# Side-chain chemistry of a minibinder against a DUF2007 domain

The site on this DUF2007 domain-containing protein from Rikenellaceae posed a problem of mixed chemistry. Hydrophobic side chains lay among amides, carboxylates and exposed backbone, so a binder had to cover nonpolar surface without leaving polar groups stranded. Every structure and outcome described here was computed, and no binding was measured.

Target sequence: MKVVQKFDNAISANICKGVLEENGVPAFVLGENLVWSTGAVNTDLVSIEVVVDDSLYDEAMRILGSEPSGQEIRQN

Starting minibinder, 86 residues: NLPEEEMIYYLVEKYPRVIKRFLRRLLYEIIIIRKSGSPSRETRREIRKIIKEAIKLLRIILRRAGLSKEDRREFKELLKDYERLL

Predicted structure:
Amino acid sequence: MKVVQKFDNAISANICKGVLEENGVPAFVLGENLVWSTGAVNTDLVSIEVVVDDSLYDEAMRILGSEPSGQEIRQN
Amino acid sequence: NLPEEEMIYYLVEKYPRVIKRFLRRLLYEIIIIRKSGSPSRETRREIRKIIKEAIKLLRIILRRAGLSKEDRREFKELLKDYERLL
Repeated sequence: MKVVQKFDNAISANICKGVLEENGVPAFVLGENLVWSTGAVNTDLVSIEVVVDDSLYDEAMRILGSEPSGQEIRQN
Repeated sequence: NLPEEEMIYYLVEKYPRVIKRFLRRLLYEIIIIRKSGSPSRETRREIRKIIKEAIKLLRIILRRAGLSKEDRREFKELLKDYERLL
């Protein structure tokens, strides 16, 4: 598993996961419980990570508009 | 958070439907828990925190000048719905 993005809140992390899954890339949120599915709460917001399988990392980064460093990516 | 905002702006442009669907689903889950779930005091406090986080995100989204008029209207409606729950 590789981290594609870090967030300081569960909502943004789950939106990121939802975008990846809409595009056929399974993704998982680490560091926080999924709030919307159970009503269970965890307010320890140290760092919430979205991860994908290593083999899907490059595809995930393209979907999110973020290319790995050292590859041909759009620059500001 | 700057990197989070940059990603959110990109995702709003490319996948506004996914974001709207998620925020609408979360809204409905909150309504169900508050009306039917008999949440504890702690759970009610955490739901309020989640509502505030959703409002914060919606305000970030609505600062984006590139939203279509339809998407802007829908995100404004979602913001109003979350604010009514607060």

Each variant was compared with the parent sequence, the best design up to that point. All substitutions were in the binder.

## 1. P3T and Y15S

P3 grazed target Q5, while loop residue Y15 rested against target V19 and N23. The variant scored below the parent sequence. T3 had no stable partner and S15 only skimmed the surface, suggesting that serine was too small to replace the ring.

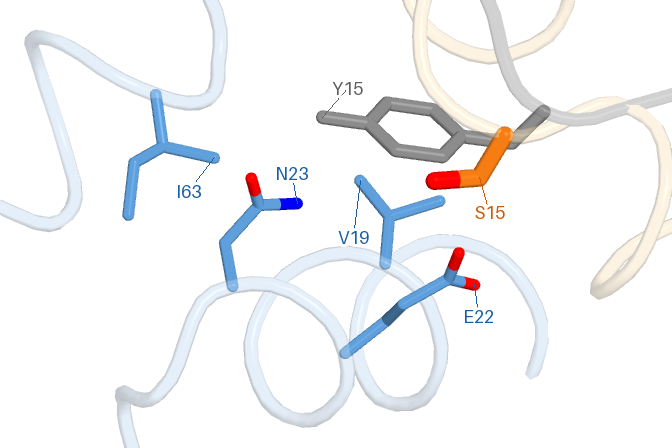
Y15S beside target V19, E22, N23 and I63, with the old side chain gray, the new one orange and target residues blue. Each close-up shows one of several predicted models, with close polar atoms joined by dashes; the text goes by what most predictions agree on, which may be fewer bonds.

## 2. Y15W and L26K

Y15 covered target V19 and N23, and L26 in helix 2 met target I11 and W36. The pair was predicted to be tolerated but was not retained. W15 kept both contacts, as another aromatic might, while K26 disengaged at little apparent cost.

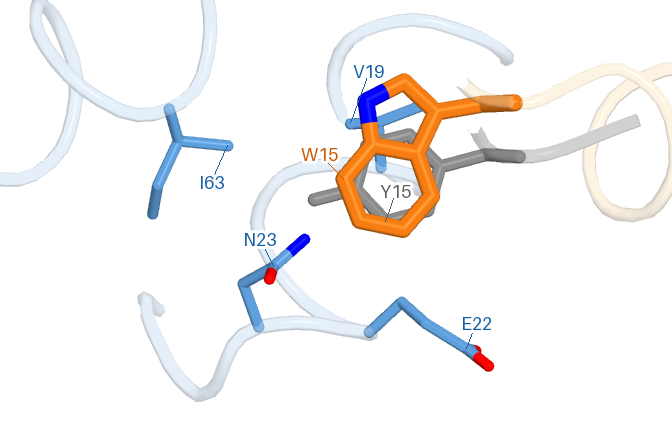
Y15W beside target V19, E22, N23 and I63.

## 3. E4S and L57Q

E4 in helix 1 touched target F7 and hydrogen-bonded to target N9, close to the target's acidic D8. L57 in helix 3 brushed target I11, S12 and I15. The result was a predicted gain, and both substitutions were carried forward. S4 stayed against target F7, while Q57 met target I11 and hydrogen-bonded to target S12. Relief of charge repulsion and the new bond may both have helped.

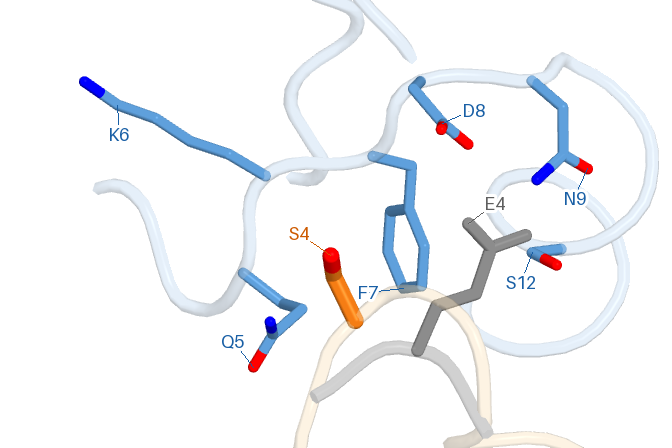
E4S beside target F7, D8 and N9.

## 4. M7Y, Y15R and I50Q

M7 contacted target Q5 and F7, Y15 target V19 and N23, and I50 target L34. The variant scored level with the parent sequence, which was kept. The binder shifted, with Y7 reaching target F7, S12, I15 and C16, and Q50 remaining on target L34. Salt bridges from R15 to target E22 and E67 perhaps offset the lost ring.

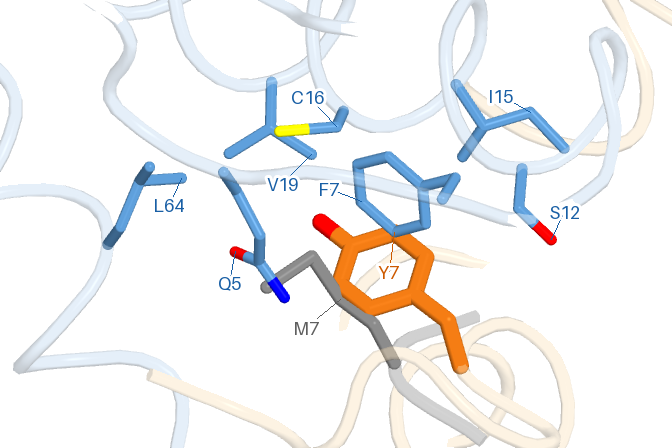
M7Y among target Q5, F7, S12, I15 and C16.

## 5. I8L, I19V and E46Q

I8 and I19 both leaned on target I15, and E46 on target V41. These substitutions were predicted to be advantageous and entered the parent sequence. Binder V19 held target I15 and binder L11 joined it, while L8 and Q46 made only light contact. Repacking may have helped, although the contacts offered no clear explanation.

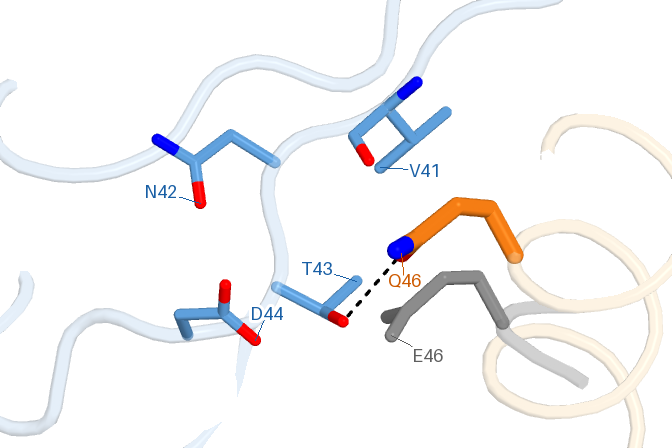
E46Q beside target V41, N42, T43 and D44.

## 6. R21K, I50M and Q57N

R21 in helix 2 formed a salt bridge with target E22, I50 touched target L34, and Q57 engaged target N9, I11 and S12. A predicted loss followed. N57 kept those partners, but M50 made only glancing contacts and K21 lost the bridge, possibly for want of arginine's reach and paired hydrogen bonds.

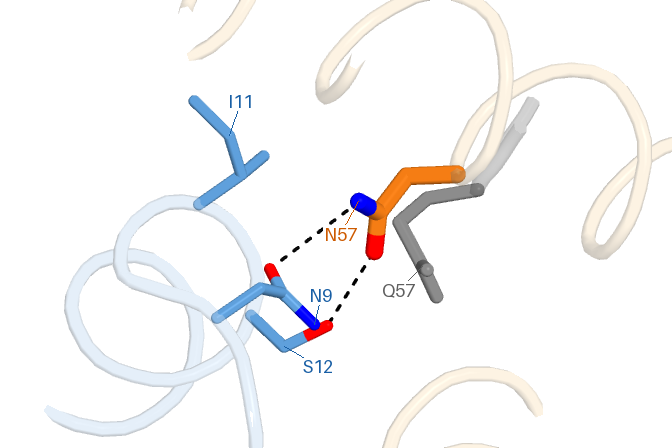
Q57N beside target N9, I11 and S12.

## 7. Y10R, I50D and Q57N

Y10 in helix 1 lay along target I63 to G65, I50 on target L34, and Q57 by target N9, I11 and S12. The prediction was essentially unchanged, and the parent sequence stood. R10 disengaged, but hydrogen bonds from D50 to the target V35 backbone and from N57 to target N9 and S12 may have compensated. Q57N thus seemed an unlikely sole cause of the preceding loss.

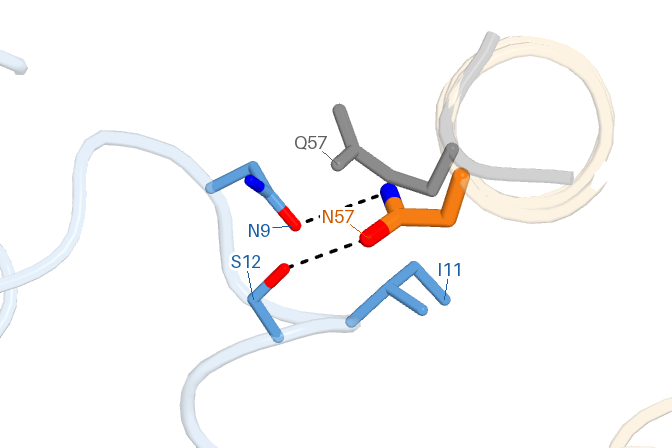
Q57N with target N9, I11 and S12.

## 8. Y15R, R21E and K49Y

Y15 touched target V19 and I63, R21 paired with target E22, and K49 had no regular partner. The combination was predicted to be damaging. E21 lost contact, although binder R15 and R17 both bridged to target E22, and Y49 grazed target N42. Since Y15R had been tolerated in variant 4, charge reversal at position 21 was the likelier cause.

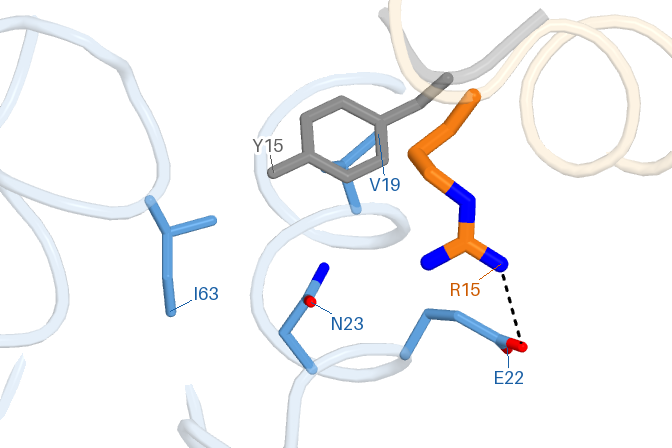
Y15R beside target V19, E22, N23 and I63.

## 9. K49V, E53D and A54I

In helix 3, K49 was unengaged, E53 contacted target N9 and I11, and A54 touched target I11. This variant fell below the parent sequence. V49 reached target A40, and D53 and I54 stayed on target I11, but the shorter acid lost target N9. That loss, or crowding by isoleucine, could have been responsible.

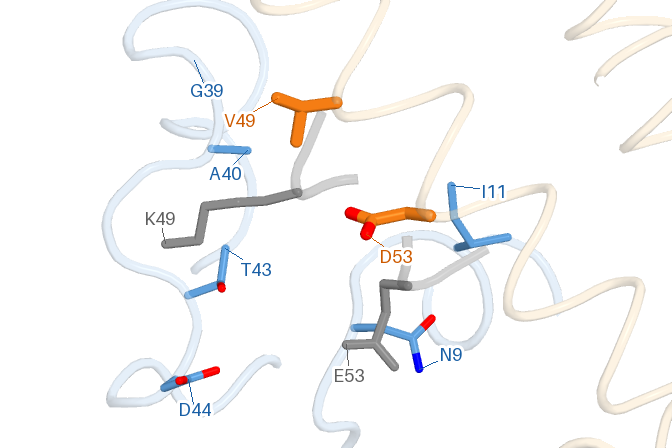
E53D and K49V with target N9, I11 and A40.

## 10. L26Y, E29L and Q57H

L26 rested on target W36, which E29 only brushed, and Q57 hydrogen-bonded to target S12. The predicted loss was large. Y26 and L29 both lay against target W36, but H57 lost the hydrogen bond, and binder N1 and S4 lost their bonds to the target backbone. Added hydrophobic contact apparently could not replace these polar interactions.

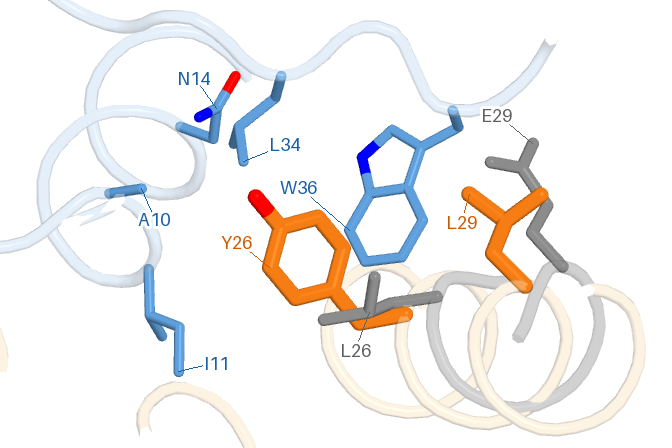
L26Y and E29L with target I11 and W36.

## 11. L2P, S4E and T43E

The L2 backbone hydrogen-bonded to target Q5 and S4 to target D8, while binder T43 had no lasting contact. The variant scored below the parent sequence. Proline, lacking an amide hydrogen, made no such bond, and E43 remained unengaged. E4 again placed negative charge near target D8, consistent with the repulsion inferred in variant 3.

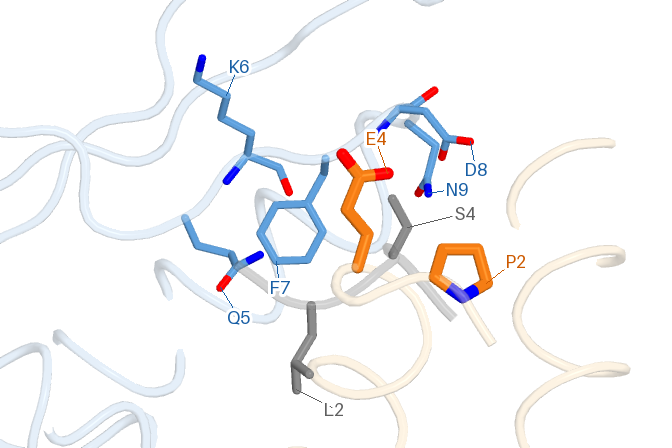
S4E and L2P with target Q5, F7 and D8.

## 12. L8K and Y10W

L8 skimmed target S12 and I15, and Y10 hydrogen-bonded to the backbone of target I63 and G65. The pair was predicted to be damaging. W10 lay along target G65 to P68 without those bonds, K8 grazed target S12, and several of the binder's N-terminal contacts lapsed. Because variant 7 had tolerated losing Y10, a charge near the hydrophobic patch was also a plausible cause.

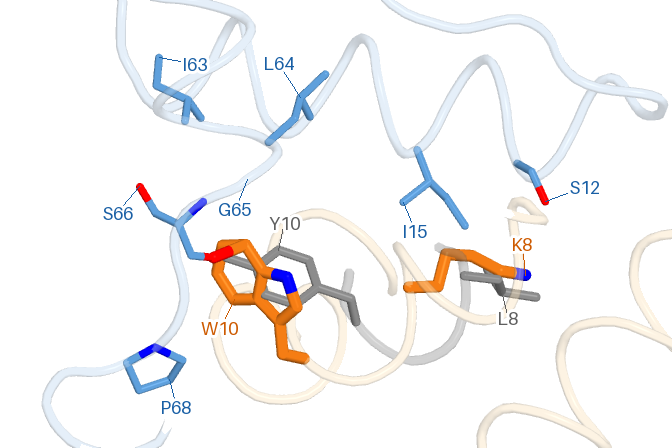
Y10W and L8K with target S12, I15, I63, G65 and P68.

## 13. N1R and T43S

N1 hydrogen-bonded to target Q5 and the target K6 backbone, whereas binder T43 lacked a partner. The outcome was a predicted loss. R1 scarcely reached target Q5 and S43 stayed unengaged, suggesting that a long cationic residue suited the terminus poorly.

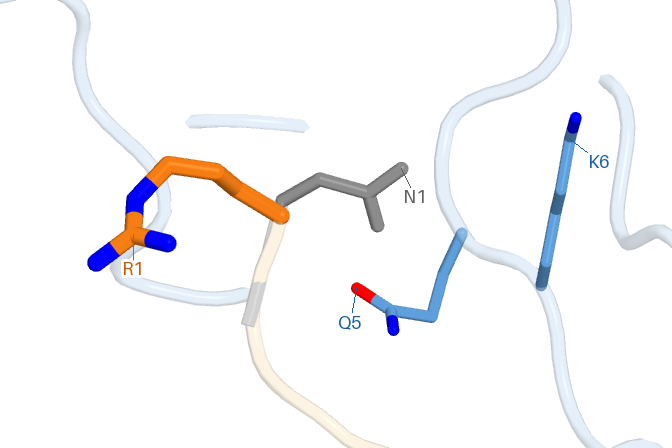
N1R beside target Q5 and K6.

## 14. N1S, L11M and Y15F

N1 engaged target Q5 and K6, L11 in helix 1 sat on target I15, C16 and V19, and Y15 met target V19 and I63. The variant scored above the parent sequence and replaced it. S1 and F15 kept their packing without the former hydrogen bonds, while M11 additionally reached target F7. Flexible methionine may have filled the patch better, although its effect was not isolated.

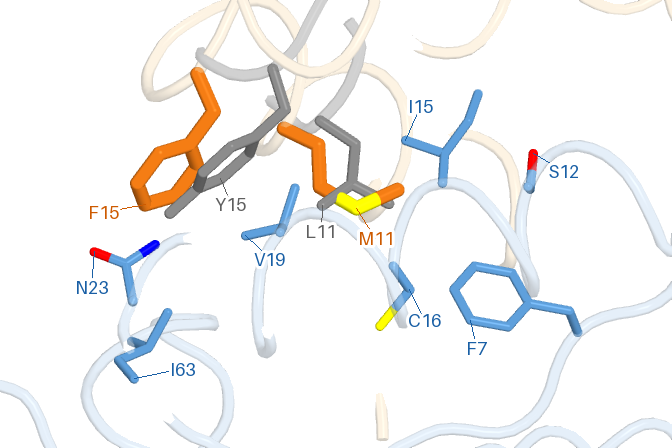
L11M and Y15F with target F7, I15, C16, V19 and I63.

## 15. L2T and F15Y

L2 bonded through its backbone to target Q5, and F15 covered target V19 and I63. The substitutions were predicted to be neutral and were not adopted. T2 brushed target D8, and Y15 regained its bond to the target I63 backbone, suggesting that the hydroxyl mattered little overall.

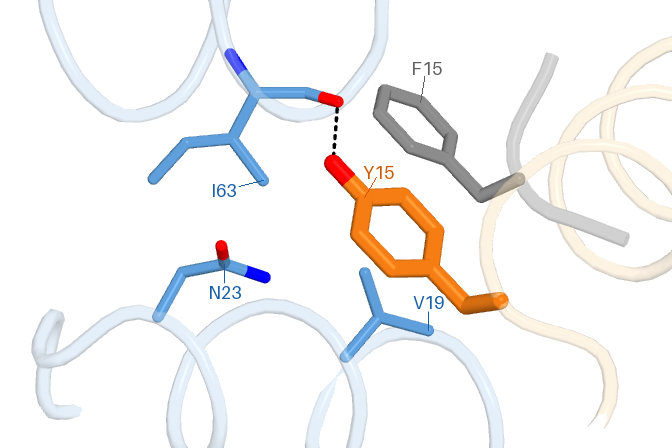
F15Y beside target V19, N23 and I63.

## 16. M7L, Y10D and L23A

M7 spanned target Q5, F7 and L64, Y10 engaged target I63 to G65, and L23 grazed target I11. The variant scored far below the parent sequence. L7 lost target L64, D10 hardly reached it, A23 disengaged, and F15 left target I63. Uncovering this hydrophobic edge probably contributed, and alanine may also have loosened the binder's core.

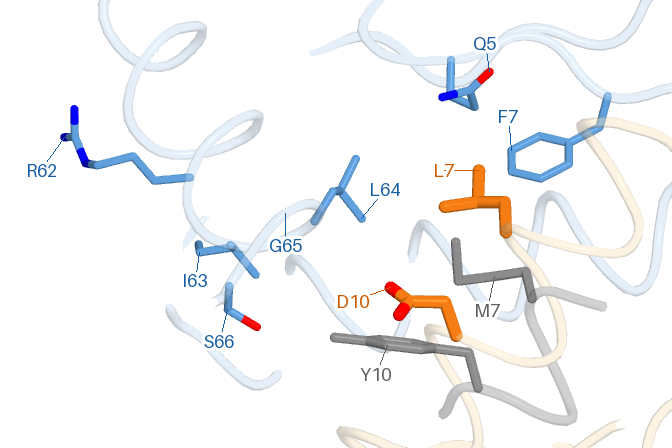
M7L and Y10D with target Q5, F7, I63, L64 and G65.

## 17. V19P, K49F and Q57L

Binder V19 touched target I15, K49 was unpartnered, and Q57 hydrogen-bonded to target S12. Together the substitutions gave a predicted loss. P19 kept its contact and F49 found none, while L57 retained only target I11 and S4 lost its bonds to target D8. Missing hydrogen bonds or proline strain in helix 2 could explain the result.

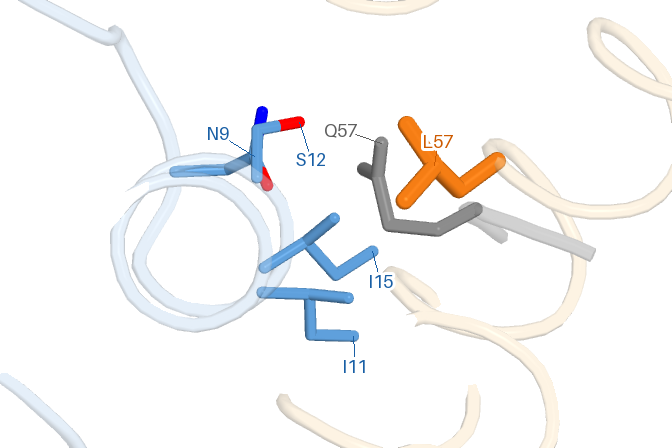
Q57L beside target N9, I11, S12 and I15.

## The final design and what the predictions favored

Variant 14 was the best design, scoring far above the start with a confidently predicted interface. It carried N1S, E4S, I8L, L11M, Y15F, I19V, E46Q and L57Q.

Final sequence: SLPSEEMLYYMVEKFPRVVKRFLRRLLYEIIIIRKSGSPSRETRRQIRKIIKEAIKQLRIILRRAGLSKEDRREFKELLKDYERLL

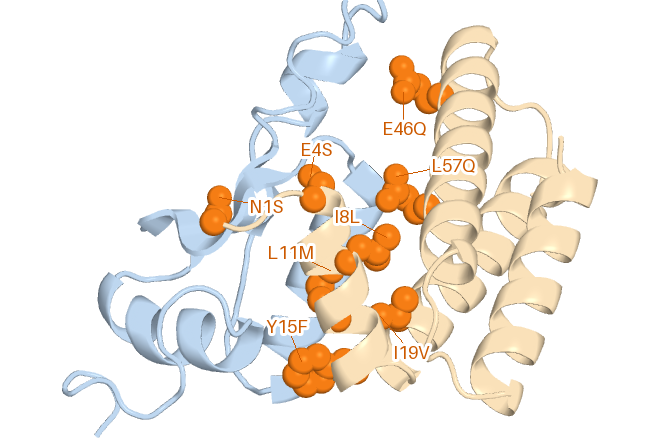
The final complex, with the target pale blue, the binder pale orange and side chains that differ from the start as orange spheres.

The predictions favored a hydrophobic centre, with binder M11, F15, V18, V19 and F22 covering the target helix around I15 and V19, and binder M7 and Y10 extending to target L64. Position 15 accepted large side chains, whether aromatic or arginine. At the rim, the preferred residues were a small, neutral serine at 4 for target D8, arginine at 21 for target E22, and an amide at 57 for target S12.

Because substitutions came in groups, individual penalties remained inferences. Within that limit, the predictions argued against acids at binder positions 4, 10 and 21, positive charge at 1 and 8, serine at 15, proline at 2 or 19, and trading the rim's hydrogen bonds for hydrophobic bulk.